# A helical minibinder against a response regulator receiver domain

A phenylalanine on a surface loop is the most distinctive residue of this site. Beside it runs a helix bearing small and branched hydrophobic side chains, and acidic residues lie around both. The target is a bacterial response regulator containing a CheY-like receiver domain and an HD-GYP domain, and the sequence used may represent only part of the protein.

Target sequence: MHMTTLPTRRILLISQEKAVQEITQICLETVANCEVLTADSGNEGIAKAETQQVNAILLDLDEMTVDPDWRAIVQTLQNNPATRRIPVILLTTTEHSKDLPQFNQTGVRAAIAKSFDLLTLASQVAAALEWN

Starting binder, 67 residues: SERRERLKRIIRALEELLEKAAEEIRAAGNSPEGDEARRRYRDLLSNYREYRELLREEEERERRRRQ

The two are predicted to dock like this:
Amino acid sequence: MHMTTLPTRRILLISQEKAVQEITQICLETVANCEVLTADSGNEGIAKAETQQVNAILLDLDEMTVDPDWRAIVQTLQNNPATRRIPVILLTTTEHSKDLPQFNQTGVRAAIAKSFDLLTLASQVAAALEWN
Amino acid sequence: SERRERLKRIIRALEELLEKAAEEIRAAGNSPEGDEARRRYRDLLSNYREYRELLREEEERERRRRQ
């Protein structure tokens, strides 16, 4: 009881785009002092969320949107007691943000437009997660 | 410096995203997908220019410290 370990904030980033992974990881680790884990697919992300101790999930809805339905990924996370309390933030293009009412019905914490400005991305993620 | 190397990594990643967006523009033409790719290209280019300037400033700072 003498020692208190400060919690390391751990974010799981799910994205199929290596360049997005790299930029986002650098921004969050540098500015928000987070540990960032990556997953290249929804299935890998779900498995890591179940087995790693993550404090938040960033789900990249990237881009030409040829990927699996993001709603299915979110639903899977919410149906599993091991992962249902982990907040999910969607990284979207600006145009996807106009569909935000649908996001509220899925229970995601927020949808944030992808901005690769270092301070903007990190501050928006921290604000959405209510991290000080 | 560690900062200089981080900036270079970001710039390289932005170059990859710019090339991908350019390919999508060529493939999609004047479709809604092409319009989306053009917007993405412009945003990426803005970020790219910003990071290139930061790198230039950092290299100049390192040069002055050595003189």

Every structure and outcome here is computed, and no binding has been measured. Each mutant is made from the best design so far, the incumbent, and compared with it. All substitutions are in the binder.

At the start, the binder's first helix lays Ile10, Ala13, Leu14 and Leu17 along the target helix that carries Ala19, Val20, Ile23 and Ile26. The binder's Leu17 also reaches the target's phenylalanine, Phe116, as do Leu44 and Asn47 from the second binder helix.

## The first helix and its neighbors

R9Y comes out behind in the prediction. The binder's Arg9 forms a salt bridge with the target's Glu22 while lying against Ile26, and the mutant cannot be placed reliably on the target. Tyrosine could offer a hydrophobic surface but has no positive charge, so the loss of the ion pair is a plausible cause.

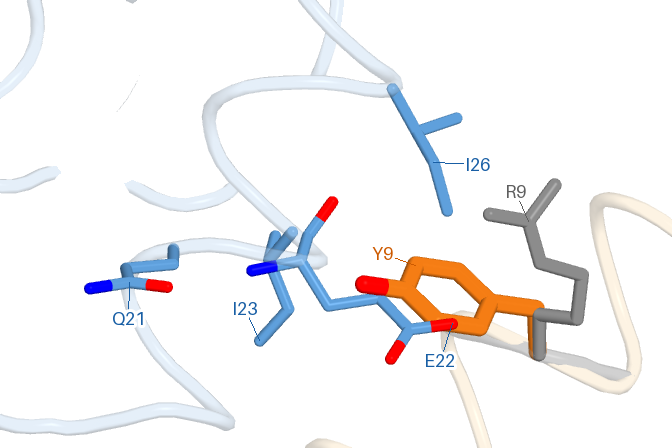
R9Y, overlaid on the incumbent's pose near the target's Glu22 and Ile26, with the old side chain gray, the new one orange and target residues blue. The close-ups each come from a single predicted structure, whose polar contacts are dashed; some don't hold up in repeat predictions, and the text doesn't count them.

A13D+E36K is computed to be unfavorable, and its pose is uncertain. The binder's Ala13 rests on the target's Ala19 and Ile23, where a carboxylate would probably be poorly solvated. Lysine at binder position 36 should relieve a repulsion with the target's Glu95, but any such benefit is hidden in the combined result.

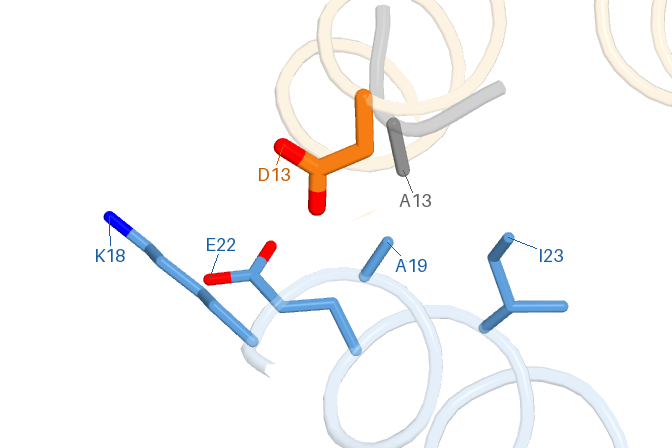
A13D beside the target's Ala19, Glu22 and Ile23.

R6M+N47D is level with the incumbent by the score. The binder's Arg6 only grazes the target's Ile26 and Thr30, whereas methionine settles against Ile26. Aspartate at binder position 47 keeps the contact with the target's Phe116. The substitutions may both be neutral or may cancel, and the starting design stays in place.

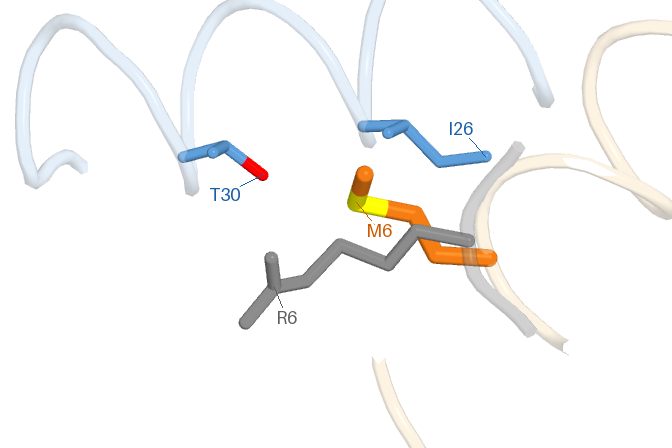
R6M near the target's Ile26 and Thr30.

E16Q+K20Y brings a predicted loss, with no dependable pose. The binder's Glu16 hardly meets the target's Ala19, but its Lys20 forms salt bridges with the target's Glu17 and Glu63. Removing a cation from between these acids is the likelier cost, although the substitutions are not separated.

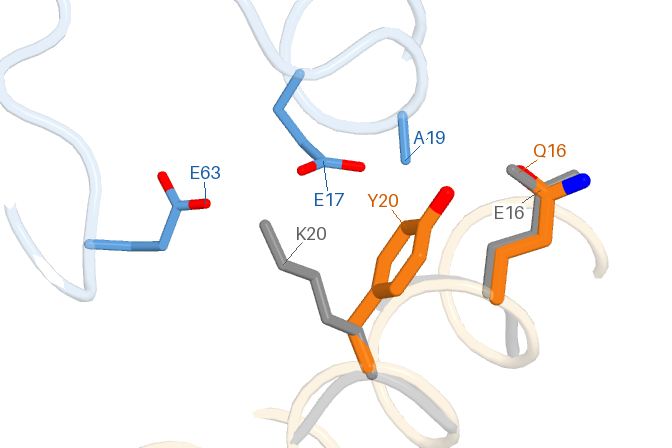
E16Q+K20Y, overlaid on the incumbent's pose by the target's Glu17, Ala19 and Glu63.

A13L+R40N is inferior by the score and leaves the binder's placement unresolved. Leucine suits the target's Ala19 and Ile23 chemically, yet like aspartate it is larger than the binder's Ala13, which suggests that space here is limited. The binder also gives up Arg40, which only brushes the target's Glu63 but could still contribute.

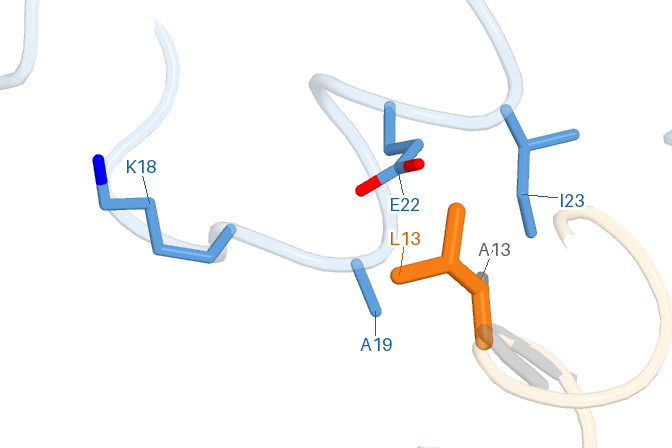
A13L, overlaid on the incumbent's pose against the target's Ala19 and Ile23.

## The second helix and the target's phenylalanine loop

With A37L+E50G, the design falls behind in the prediction and has no convincing pose. The binder's Ala37 makes no lasting target contact, and its Glu50 sits near the like charge of the target's Asp117, so the contacts do not explain the result. Glycine may destabilize the helix, or leucine may crowd the binder's own fold.

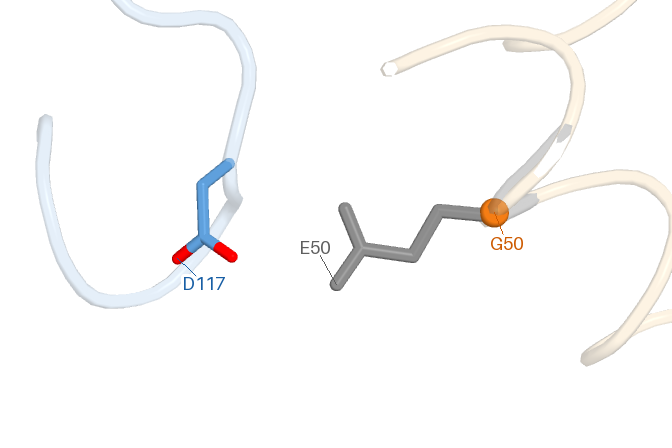
E50G, overlaid on the incumbent's pose near the target's Asp117.

N47D alone gives a predicted loss. The binder's Asn47 lies against the target's Phe116, and this mutant has no reliable pose. Aspartate is similar in shape, but it cannot donate a side-chain hydrogen bond and brings negative charge toward the target's Asp117. The level result for R6M+N47D now suggests that methionine offsets this penalty.

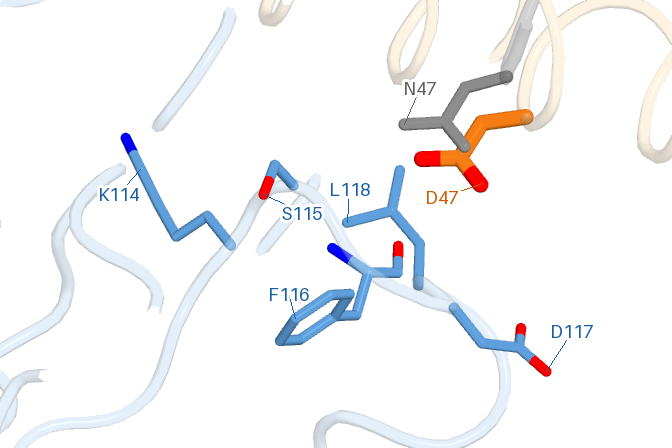
N47D beside the target loop from Lys114 to Leu118.

The double substitution L14W+K20Y is computed to be unfavorable, again without a settled pose. The binder's Leu14 fits against the target's Ile23, where an indole ring may be too bulky. K20Y once more removes the cation paired with the target's Glu17 and Glu63, and either substitution could be responsible.

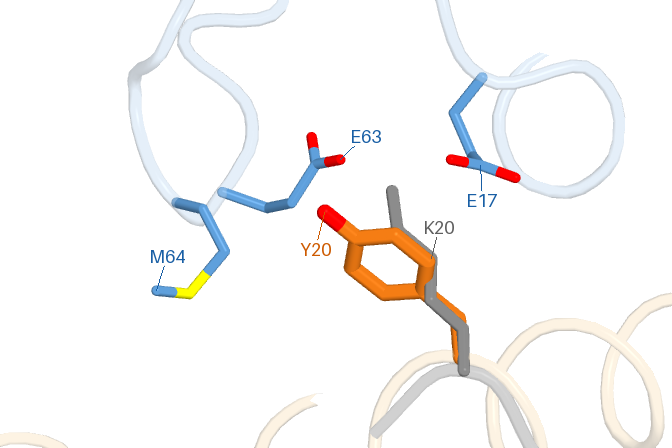
K20Y, overlaid on the incumbent's pose among the target's Glu17, Glu63 and Met64.

R39E+N47D proves inferior by the score, and its docking is uncertain. The binder's Arg39 forms a salt bridge with the target's Glu95, which glutamate would turn into a repulsion. Because N47D is already unfavorable alone, the cost of this charge reversal cannot be established.

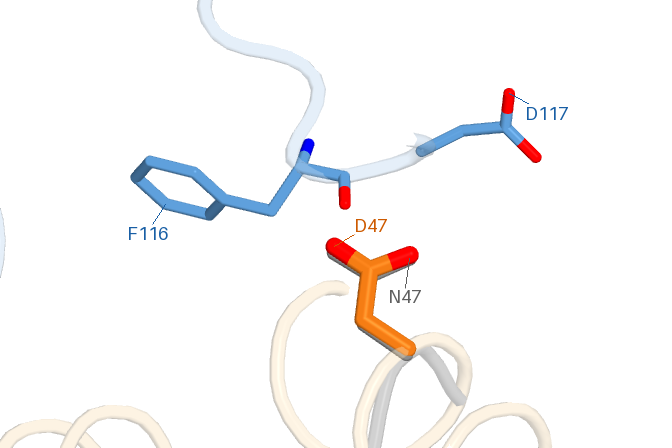
N47D, overlaid on the incumbent's pose near the target's Phe116 and Asp117.

## The hydrophobic center and its charged rim

For E16H+L17V, the outcome is a predicted loss with no secure placement. The binder's Leu17 spans the target's Glu17, Ala19, Val20 and Phe116. Valine is shorter, branches at the β-carbon and is less suited to a helix, so it probably fills this space poorly. Histidine at the peripheral binder position 16 may also play a part.

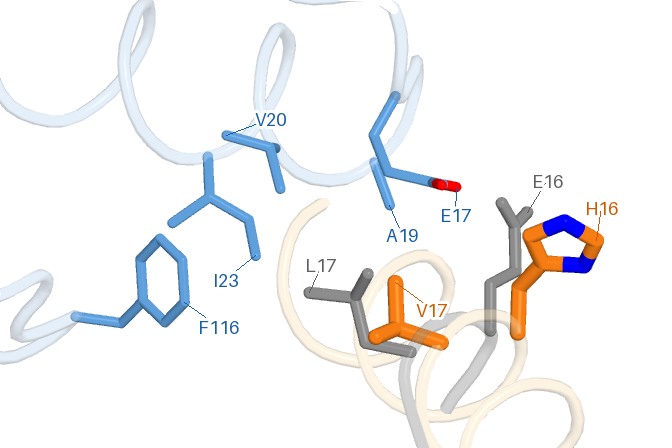
E16H+L17V, overlaid on the incumbent's pose by the target's Ala19, Val20 and Phe116.

L14I+E36M comes out behind in the prediction and yields no trustworthy pose. Isoleucine keeps the volume of the binder's Leu14 but changes the shape presented to the target's Ile23. Methionine removes the binder's Glu36 from beside the target's Glu95, which ought to ease repulsion. Suspicion therefore falls on position 14, though neither substitution is isolated.

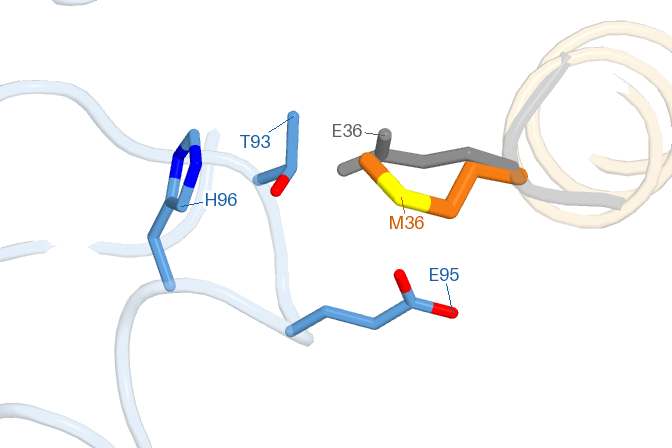
E36M, overlaid on the incumbent's pose near the target's Thr93, Glu95 and His96.

R9K+R39K is computed to be unfavorable, and the binder is no longer placed with confidence. Its Arg9 and Arg39 pair with the target's Glu22 and Glu95, respectively. Lysine preserves both charges, so at least one position seems to need the reach or broader hydrogen bonding of the guanidinium group.

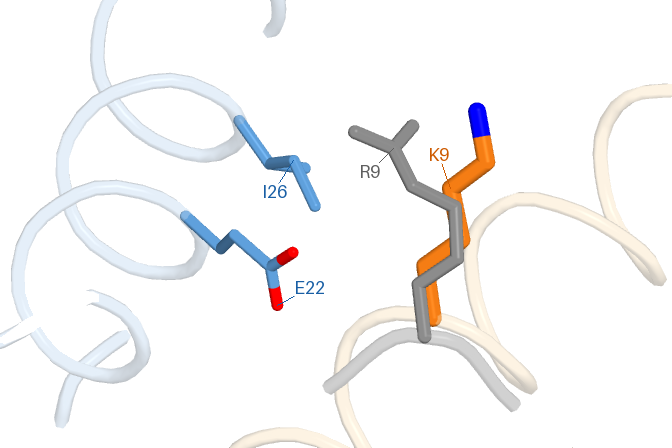
R9K beside the target's Glu22 and Ile26.

E36V+R40Y comes out ahead in the prediction and becomes the incumbent. Valine makes no persistent target contact, but it removes the binder acid near the target's Glu95. Tyrosine exchanges arginine's faint contact with the target's Glu63 for equally faint ones with Thr93 and Lys114. Such light contacts explain little. Relief of repulsion may help, although it does not rescue the earlier mutants carrying E36K or E36M, and the credit belongs to the pair.

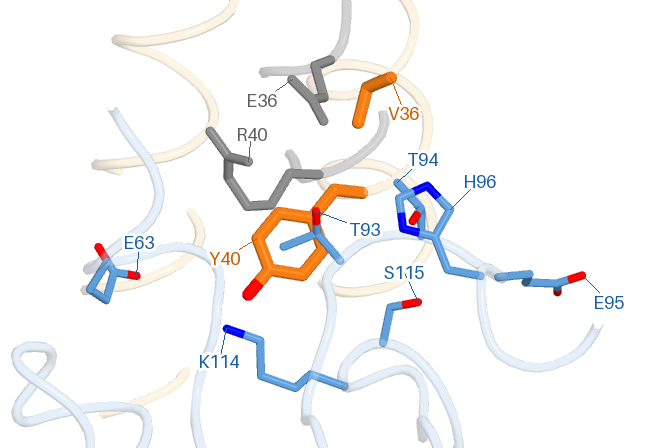
E36V+R40Y among the target's Glu63, Thr93, Glu95 and Lys114.

E16D+L17T produces a large predicted loss against the new incumbent, and no pose can be trusted. The binder's Leu17 here covers the target's Glu17, Ala19 and Val20. Threonine shares valine's short, branched shape and adds a hydroxyl, consistent with a need for leucine's nonpolar reach. However, both Leu17 mutants also alter the binder's Glu16, and aspartate there could weaken the helix.

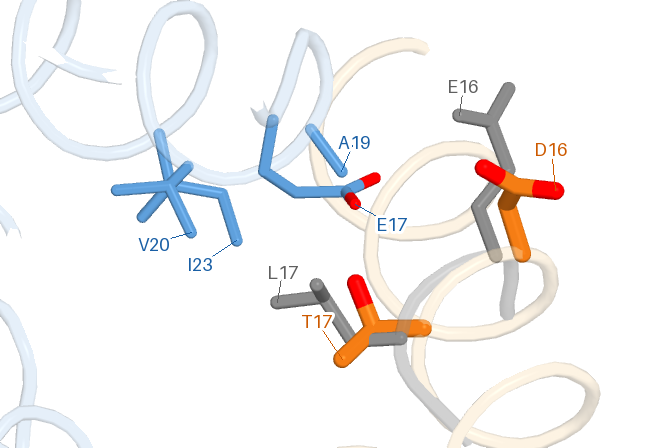
E16D+L17T, overlaid on the incumbent's pose by the target's Glu17, Ala19 and Val20.

## The edges of the interface

R6M alone is superior by the score and is carried forward. In the incumbent, the binder's Arg6 lies on the target's Ile26, and methionine extends this contact to Thr30. A flexible, uncharged side chain plausibly suits this largely nonpolar patch, in keeping with its apparent compensation for N47D. Elsewhere, the binder's Leu14 gains contact with the target's Phe116, while its Asn47 loses a hydrogen bond to the backbone of the target's Ser115.

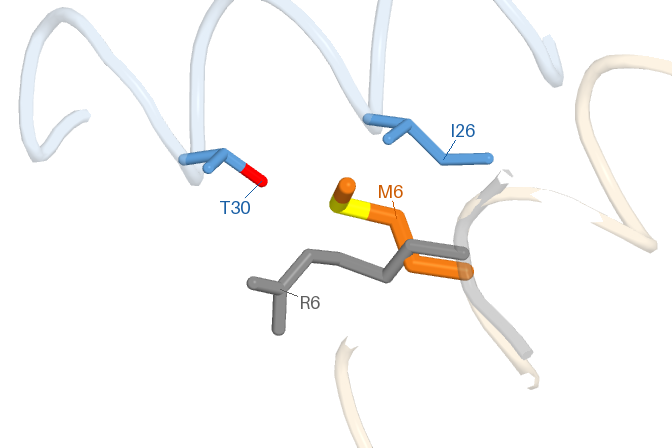
R6M against the target's Ile26 and Thr30.

E24N+D35R gives a predicted gain, and both substitutions join the incumbent. Neither original binder residue holds a stable target contact in the preceding design. Asn24 now hydrogen-bonds to the target's Glu63 and rests on Met64, while Arg35 just reaches the target's Glu95. The binder's Arg39 adds contact with the target's Thr94, though it also nears the like charge of Lys98. The binder's Tyr40 meets the target's Glu63, and its Met6 leaves Thr30. Removing acids opposite an acidic surface may underlie the gain, but their shares are unknown.

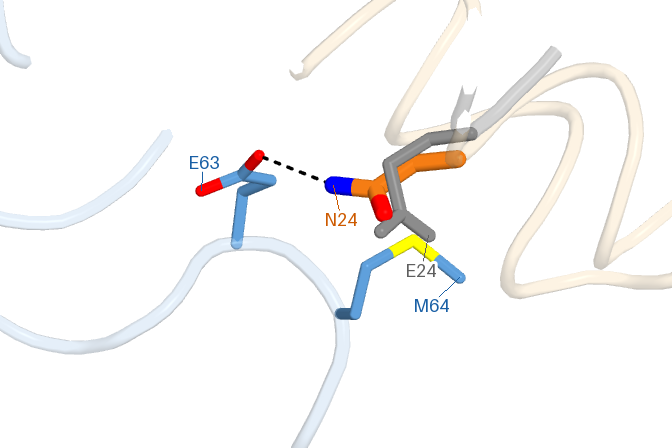
E24N beside the target's Glu63 and Met64.

Y40K+N47H falls far behind in the prediction and is discarded. Lysine forms a salt bridge with the target's Asp62 but gives up tyrosine's packing on Glu63 and Lys114. Histidine still touches the target's Phe116 but lacks asparagine's hydrogen bond to its backbone. The binder's Asn24 also parts from the target's Glu63 and Met64, and its Val36 from Thr93, which it had come to touch. New contacts from binder Met6 to target Thr30 and from binder Ile10 to target Leu118 do not compensate. The binder may have shifted, and either substitution could be the cause.

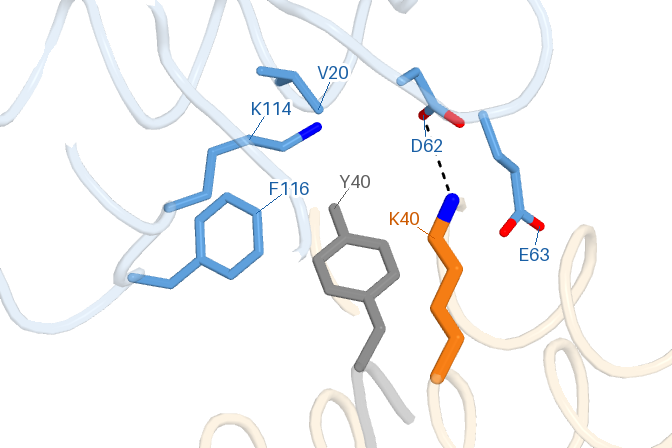
Y40K among the target's Asp62, Glu63 and Lys114.

## What the target asks of a binder

The best design carries R6M+E24N+D35R+E36V+R40Y. It is far superior to the starting design by the score, and its modelled interface is confident.

Final binder: SERREMLKRIIRALEELLEKAAENIRAAGNSPEGRVARRYYRDLLSNYREYRELLREEEERERRRRQ

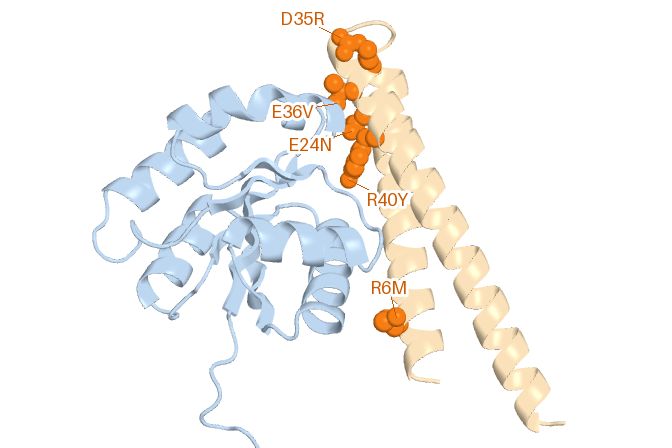
The final complex, with the target pale blue, the binder pale orange and the side chains that differ from the start shown as orange spheres.

The predictions favor a closely fitted nonpolar face along the target's helix. On the binder, this means Met6 and Ile10 against the target's Ile26, a small Ala13 over Ala19 and Ile23, and leucines at positions 14 and 17 reaching Phe116. The binder's Leu44, Asn47 and Tyr51 also surround the target's Phe116, with the latter two hydrogen-bonding to the loop backbone. Position 47 fares best with its neutral amide.

Around this center, the predictions favor cations and uncharged groups facing the target's acids. The binder keeps Arg9 for the target's Glu22, Lys20 for Glu17 and Arg39 for Glu95, and places Asn24 and Tyr40 against Glu63. Replacing the binder's acids at positions 24, 35 and 36 accompanies predicted gains, always in paired substitutions.

The clearest substitutions to avoid are R9Y and N47D, each computed to be unfavorable alone. Paired mutants also argue, less directly, against enlarging the binder's Ala13, reshaping Leu14, shortening Leu17 or replacing Lys20 with tyrosine. Neither preserving a charge nor adding a salt bridge guarantees a favorable prediction, and the fit of the side chain appears to matter as well.